Designing a minibinder against a nuclear transport factor 2 family protein from Mycobacteriales

Target sequence: MVTSNTLADLTDQAPHTPEQRHKAQLAYDLVVKVFVRPAEFDSAPFGDVYVQHNPSIPDGKEGLRSWAQAMVDAAPDAHLEIKRILVDGDYVAVHSHVIRAPGDSGMALVDMFRIKDDVVVEHWDLMQEVPTESANANTMF

Starting binder sequence: SLSRKERFARRVFREMRDLSRRAPRLSPEEFRREARRLFEDFFREAEEAAREGDNSFFTAVAAVVFFFPKLYGVYEESLRAVKARR

Predicted complex (target, then binder):
Amino acid sequence: MVTSNTLADLTDQAPHTPEQRHKAQLAYDLVVKVFVRPAEFDSAPFGDVYVQHNPSIPDGKEGLRSWAQAMVDAAPDAHLEIKRILVDGDYVAVHSHVIRAPGDSGMALVDMFRIKDDVVVEHWDLMQEVPTESANANTMF
Amino acid sequence: SLSRKERFARRVFREMRDLSRRAPRLSPEEFRREARRLFEDFFREAEEAAREGDNSFFTAVAAVVFFFPKLYGVYEESLRAVKARR
């Protein structure tokens, strides 16, 4: 999986405080080291526990490793575009557009992470198909 | 060259994608029937690989269906049927 932006490129949201930026960086680093640069997985900022709430993903860091590897094997050219990262206390939400293949309208994805003691300890997600028709003139992003 | 695991994972992705693209042209009943056939085929190969000691084929089906949420209900139904046979 690939991405076209860095955390510094995200400019369409209110400025993070230094503490918020740090938490956003932890979530960003986890996403990239798990899905974009999986060779760096062992340096991703997982806590001693990593609680998974996606019912399709086995619990824990190693459950995510095996699941993410299967996804990278299945769709090596999938593209991840992070649109914005929101921080509220210890929670970080990452809003992304996932493009599965050329010509694909893709998926809208929100990952939510909980940060504790400078590591990522918990994950939820929501996603839906980006339809080809819209009741308005806007994108889903 | 691609391993058997990698070829399986890519086939799973391609076939789920192709069915999902056809879904608007299918009745709900036709879609469910085709999806059921698809997962039966995938799980047959995954069960064979598991008997040879490789459970990663099941993981591949689980990971790929994340990208094709219209298929998730039939995926769960088919997986329950596989687990009931054990």

All structures and binding effects described here are predicted by computation rather than measured in a laboratory.

1. What do A9V and F13Y do in the binder's first helix? Result: Predicted binding is weaker, so the starting design remains the parent sequence. Val9 lies against the target's Asp73 and Ala74, as alanine does. Tyr13 keeps the phenylalanine's contacts with the target's Ala74 and Ala75 but loses Arg100, and the binder's Arg10 and Phe68 also lose their partners. The added bulk may unsettle this patch.

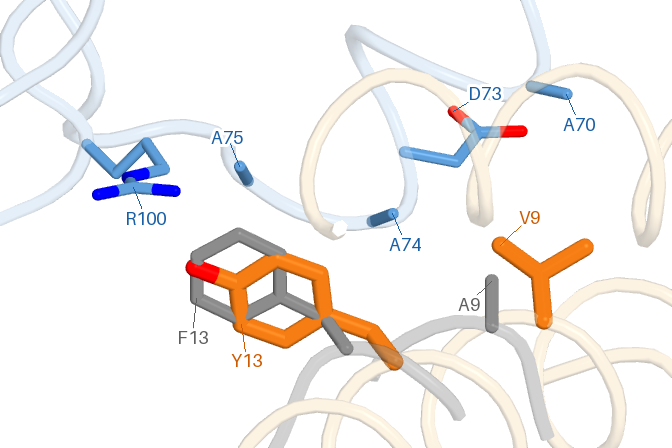
A9V and F13Y near target Asp73, Ala74, Ala75 and Arg100, with old side chains gray, new ones orange and target residues blue. Throughout, dashed lines are the polar contacts of just the one model drawn; the description keeps to bonds found in a majority of the models.

2. How does a mutant with R10T in helix 1 and A63L in helix 3 fare? Result: It is predicted to bind far worse and is dropped. In the parent, Arg10 rests on the target's Pro76, and Ala63 sits against the target's Trp67, Ala70 and Met71. Leucine may be too large for that spot, but the mutant has no reliable modelled placement to check.

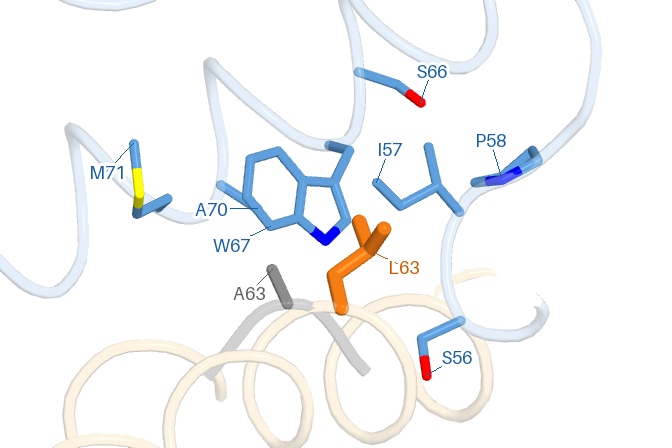
A63L beside target Trp67, Ala70 and Met71.

3. What follows from E6N, F13M, F67D and P69V, spread over three helices? Result: The combination is computed to be highly unfavorable. Its position on the target is uncertain, leaving only the old contacts as clues. The binder's Phe67 touches the target's Met71, Val98 and Arg100, and its Pro69 touches target Met107 and Met127. Aspartate at 67 would put a charge in largely greasy surroundings, one plausible cost.

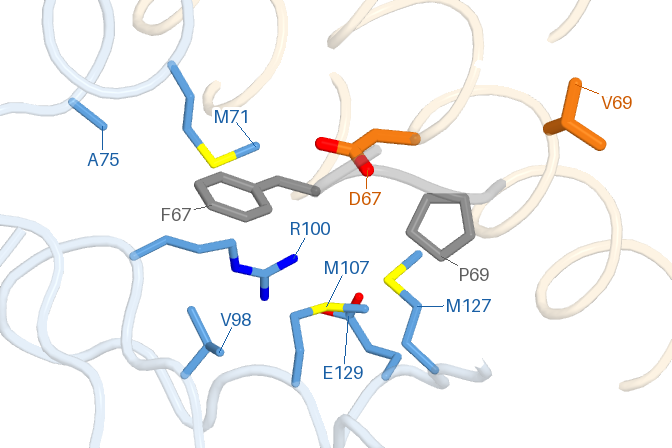
F67D and P69V, overlaid on the parent's pose, near target Met71, Arg100, Met107 and Met127.

4. What about S20N, A50S and F66H, one in each of the first three helices? Result: This mutant is predicted to bind worse and is set aside. Asn20 gains a hydrogen bond to the target's Glu129, while position 50 stays out of contact. His66 bonds to target Asn54 and keeps Trp67 and Met127, but gives up the phenylalanine's contacts with Met71 and Asp125. The new bonds may not repay the lost packing.

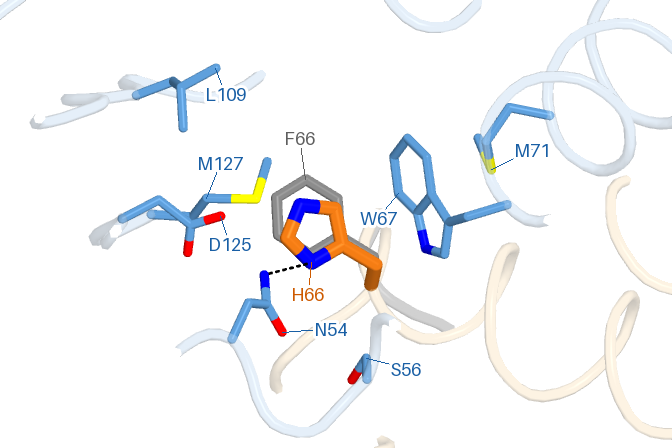
F66H among target Asn54, Trp67, Met71, Asp125 and Met127.

5. How do E6D and F13W in helix 1 combine with A63V and F67Q in helix 3? Result: Predicted binding is much weaker, and the parent stays. No dependable arrangement of the complex emerges. Larger side chains at 13 and 63 could crowd the target helix spanning Trp67 to Ala74, and glutamine is a polar replacement for the well-packed Phe67 of the binder.

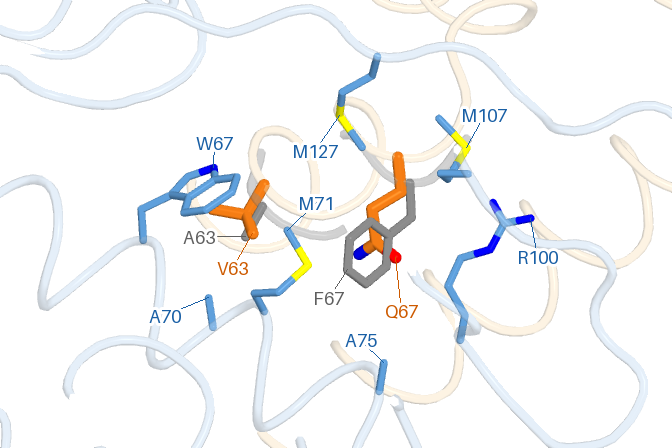
A63V and F67Q near target Trp67, Ala70, Met71 and Arg100.

6. What happens with R17Y in helix 1 plus F66H and F67M in helix 3? Result: The set is computed to be favorable and becomes the parent sequence. Unlike the arginine, Tyr17 settles against the target's loop at Ala101 and Asp104. His66 now hydrogen-bonds to both Asn54 and Asp125 of the target. The binder's flexible Met67 trades target Val98 for Ala75 and Met107, keeping Met71 and a backbone hydrogen bond to Arg100. Since F66H also appears in mutant 4, the gain probably depends on its companions.

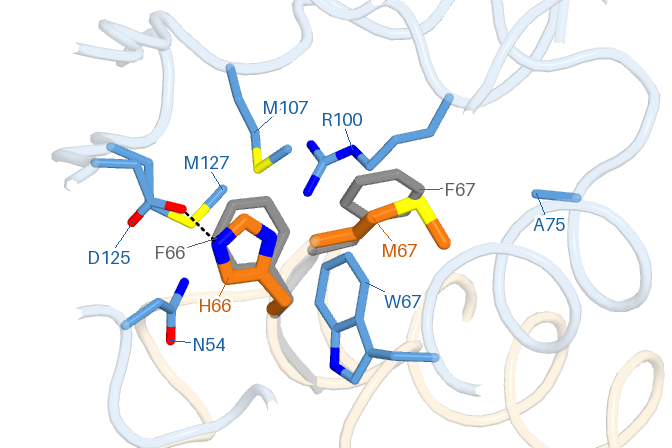
F66H and F67M near target Asn54, Arg100, Met107 and Asp125.

7. What is the effect of E6D, R10M and F13L in helix 1, with A62N in helix 3? Result: The mutant is predicted to bind far worse and is discarded. Met10 cannot make the arginine's hydrogen bond to the backbone of target Asp73. Leu13 retains only the target's Ala75, losing Ala74 and Arg100. New bonds from binder Asn62 to the backbone of target Ser56, and from binder Lys5 to target Asp73, apparently do not compensate.

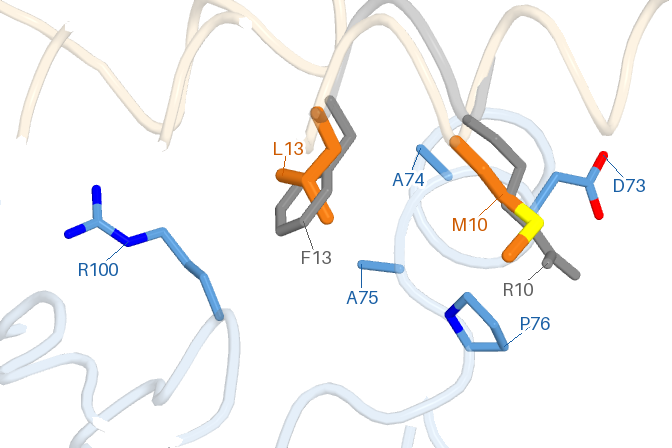
R10M and F13L beside target Asp73, Ala74, Ala75, Pro76 and Arg100.

8. Where do R14E and S20N in helix 1, R32E in helix 2 and V65T in helix 3 lead? Result: Predicted binding is stronger, and all four are carried forward. Only Asn20 contacts the target steadily, through a hydrogen bond to Glu129 that serine lacks. The binder's Tyr17 and Pro69 also pick up the target's Arg100 and Gln128, respectively. S20N is present in mutant 4 too, so indirect effects of the other mutations may matter.

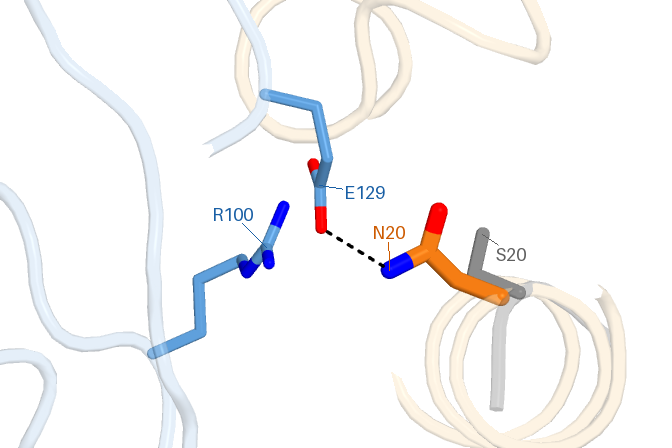
S20N with target Arg100 and Glu129.

9. What comes of R10M together with A63Y, H66Y and M67Y in helix 3? Result: This is computed to be very unfavorable, and the parent is kept. The mutant finds no convincing placement. It gives up the side chain hydrogen bond from binder Arg10 to target Asp73, and three tyrosines may overfill the surface around the target's Trp67 and Met71.

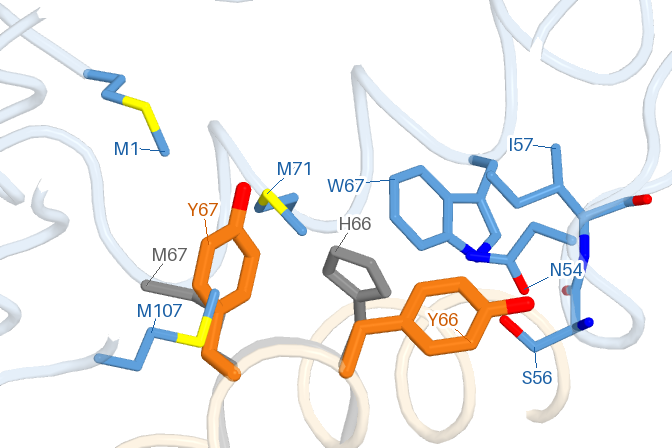
H66Y and M67Y, overlaid on the parent's pose, near target Asn54, Trp67, Met71 and Met107.

10. How does the binder respond to Y17R, H66Q and, in helix 4, G73S? Result: It is predicted to bind worse, so none is retained. Arg17 only grazes the target's Ala101, whereas tyrosine covers Arg100, Ala101 and Asp104. Gln66 hydrogen-bonds to target Asn54 and Ser56 but loses Asp125 and Met71. The binder's Ser73 makes no lasting contact. Losing two rings likely outweighs the new polar contacts.

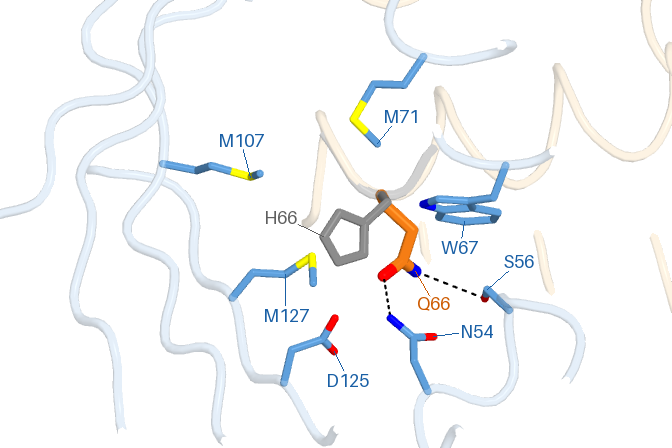
H66Q among target Asn54, Ser56, Trp67, Met71 and Asp125.

11. What do R10L and F13M in helix 1 do alongside T59I and A60G in helix 3? Result: Predicted binding falls sharply, and the parent stands. Leu10 still touches the target's Pro76 but loses Ala74 and the bond to Asp73. Met13 keeps the phenylalanine's partners, and Ile59 adds target Ser66. The missing hydrogen bond may contribute, as may glycine's tendency to loosen a helix.

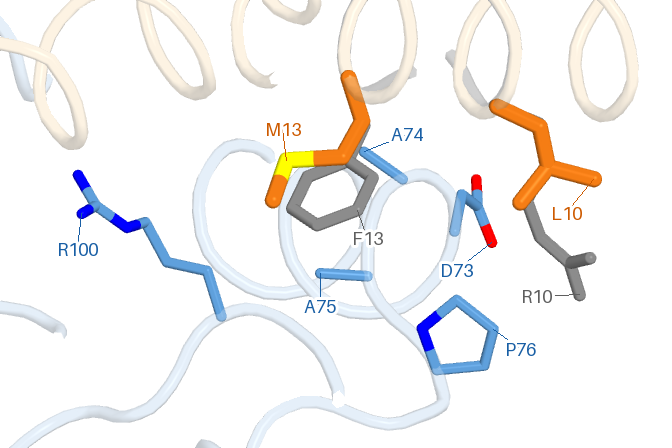
R10L and F13M beside target Asp73, Ala74, Pro76 and Arg100.

12. What about E6A and N20D in helix 1, with S56T and A63G in helix 3? Result: These mutations are computed to be unfavorable and are left behind. Ala6 removes a negative charge near the target's Asp73, but Asp20 places one near target Glu129, replacing a hydrogen bond. Gly63 merely brushes the target's Trp67 and Met71, and the binder's Arg10 loses its backbone bond. The alanine's methyl group may help seat helix 3.

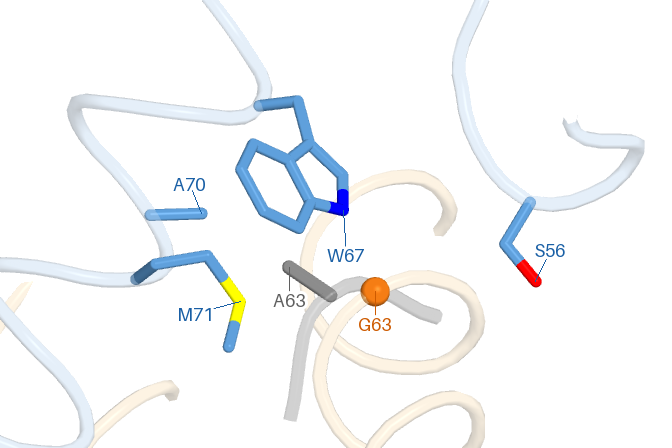
A63G near target Ser56, Trp67, Ala70 and Met71.

13. How do T59A, A60S and V64M, all in helix 3, affect the complex? Result: Far weaker binding is predicted, and the mutant is dropped. Ala59 loses the threonine's contact with target Trp67, while Ser60 changes little. Met64 reaches the target's Met71 and Ala74, but the binder's Ala63 and His66 both lose Met71. The longer side chain may be displacing its neighbours.

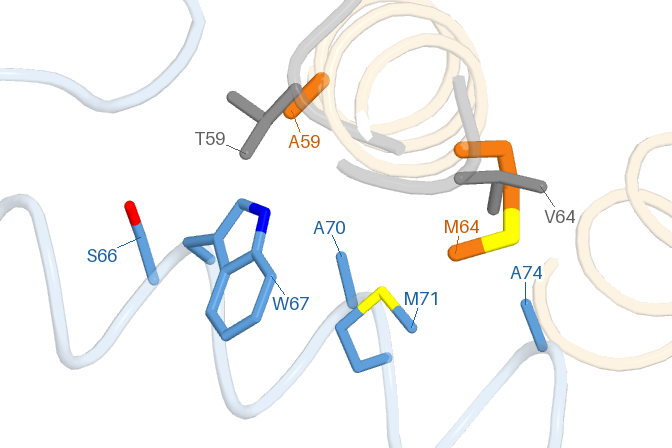
T59A and V64M near target Trp67, Met71 and Ala74.

14. What happens when N20D in helix 1 is paired with H66W in helix 3? Result: The mutant is predicted to bind better and becomes the parent sequence. Trp66 gives up the histidine's hydrogen bonds to target Asn54 and Asp125, but adds Met107 and Leu109 to its contacts with Trp67, Met71 and Met127. A broad ring suits this hydrophobic pocket. Asp20 trades its bond to target Glu129 for a like-charge approach, so tryptophan is the likelier source of the gain, though neither mutation is tested alone.

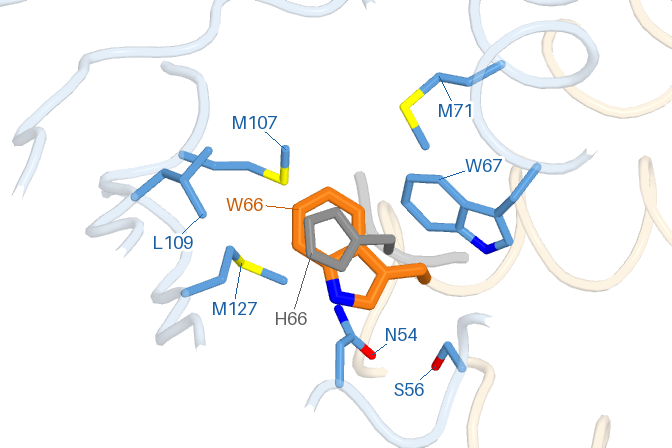
H66W among target Trp67, Met71, Met107, Leu109 and Met127.

15. What follows from D20N, A62G and P69L, in helices 1, 3 and 4? Result: Predicted binding is weaker, and the parent is unchanged. Asn20 removes the like charge but hardly reaches target Glu129, and Gly62 loses a faint contact with target Trp67. Leu69 keeps the target's Met127 but loses Glu129, and the salt bridge from binder Lys70 to that glutamate disappears. Proline may hold the start of helix 4 in position.

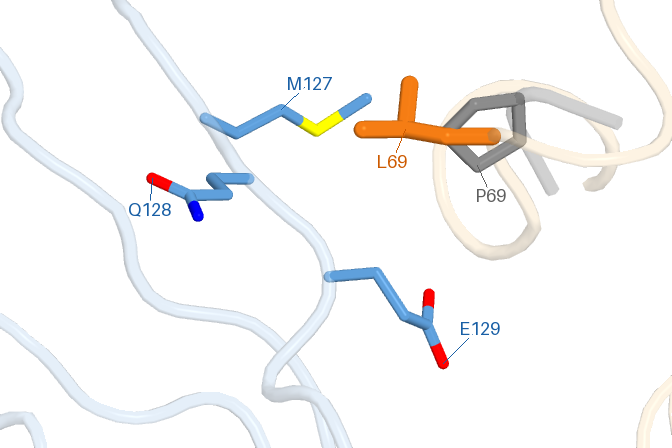
P69L beside target Met127, Gln128 and Glu129.

16. How does a mutant with A9V and D20I in helix 1 and P69N in helix 4 fare? Result: It is computed to be strongly unfavorable and is not kept. Without a trustworthy model of the complex, the cause is unclear. Valine adds bulk where the binder's Ala9 meets target Asp73 and Ala74, and asparagine replaces the proline ring lying on target Met127.

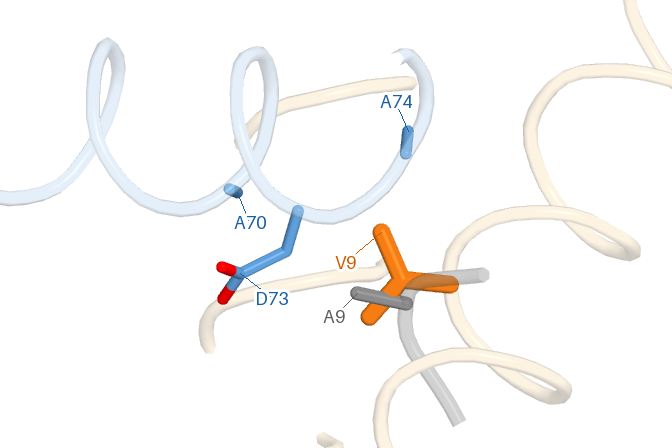
A9V near target Ala70, Asp73 and Ala74.

17. What is the effect of A63I in helix 3 with K70S in helix 4? Result: This pair is predicted to bind much worse, so the parent stays. Ile63 touches the target's Trp67, Ala70 and Met71, where the parent's alanine touches only Trp67. Ser70 loses the lysine's salt bridge to target Glu129. That loss, crowding by isoleucine, or both could be responsible.

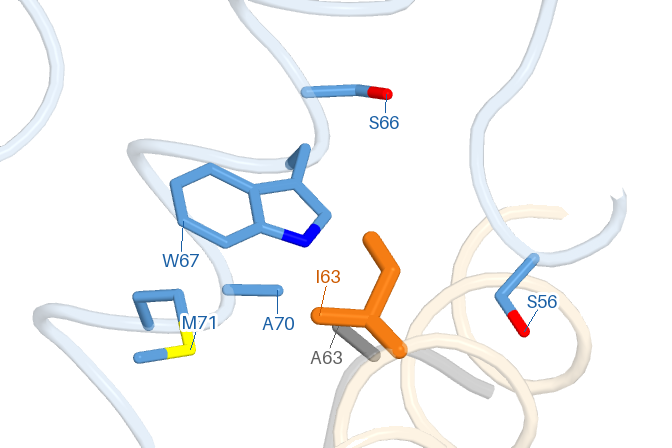
A63I against target Trp67, Ala70 and Met71.

18. Where do A9K and Y17K in helix 1, A62V in helix 3 and P69A in helix 4 lead? Result: Predicted binding is far weaker, and all four are discarded. The mutant's placement is unresolved. Lysine might seem a match for the target's Asp73 or Asp104, but it replaces a compact alanine at 9 and a flat ring at 17, and shape may matter more than charge here.

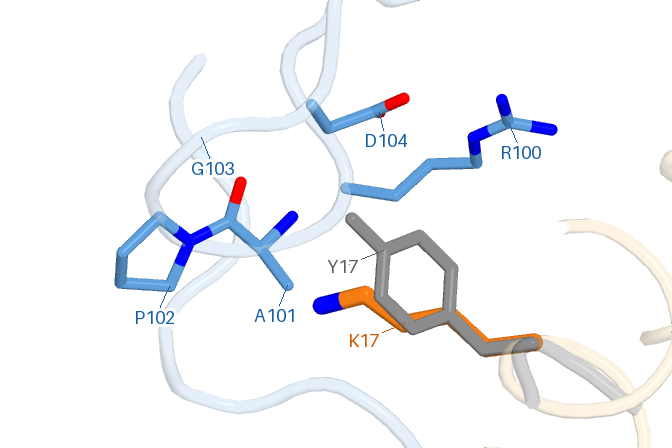
Y17K, overlaid on the parent's pose, by the target loop from Arg100 to Asp104.

19. What do F13I and Y17F in helix 1 do with T59V in helix 3 and F68W in the following loop? Result: The combination is computed to be highly unfavorable and is set aside. Phe17, Val59 and Trp68 keep or extend most of their contacts. Ile13, however, holds only target Ala74, losing Ala75, Arg100 and Ala101. The binder's Trp66 also loses target Met71, Met107 and Leu109, suggesting a shift that spreads across the interface.

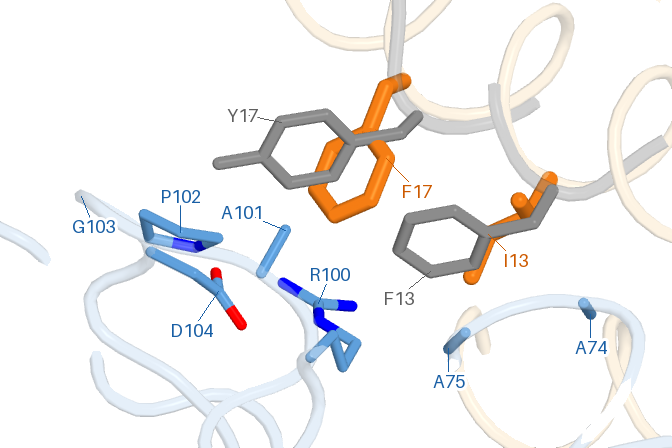
F13I and Y17F near target Ala74, Ala75, Arg100, Ala101 and Asp104.

The best design overall is mutant 14, which is predicted to bind far better than the start and has a confidently modelled interface. It carries R14E, R17Y, S20D, R32E, V65T, F66W and F67M.

Final binder sequence: SLSRKERFARRVFEEMYDLDRRAPRLSPEEFEREARRLFEDFFREAEEAAREGDNSFFTAVAAVTWMFPKLYGVYEESLRAVKARR

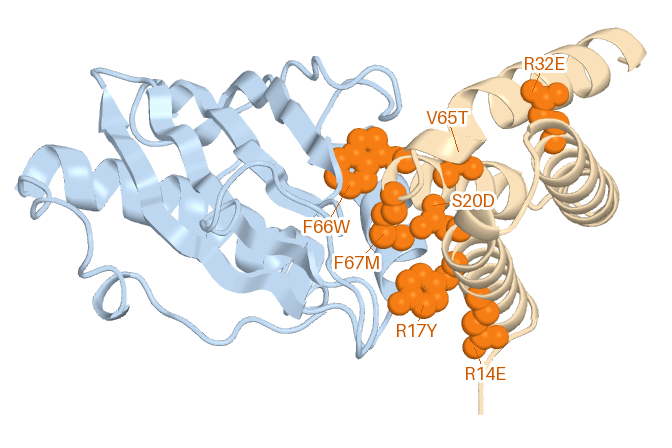
The whole final complex, with the target pale blue, the binder pale orange and side chains that differ from the start shown as orange spheres.

What does this target want from a binder? The predictions favor a hydrophobic centre, with tryptophan at binder position 66 in the pocket of target Trp67, Met71, Met107, Leu109 and Met127. Beside it they favor methionine at 67, whose backbone bonds to target Arg100. On helix 1, the preferred residues are Phe13 over target Ala74 and Ala75, Tyr17 on the loop at target Ala101 and Asp104, and Arg10 bonding to the backbone of target Asp73. On helix 4, they are Pro69 on target Met127 and Lys70 paired with target Glu129.

The predictions also favor keeping alanine at binder positions 9 and 63, close against the target's helix. They argue against extra bulk at either, glycine in helix 3, aspartate or glutamine at 67, and trading ring packing for polar contacts. The like charges at binder Glu6 and Asp20 appear tolerated. Because every mutant changes several residues, each of these preferences is an inference from combinations.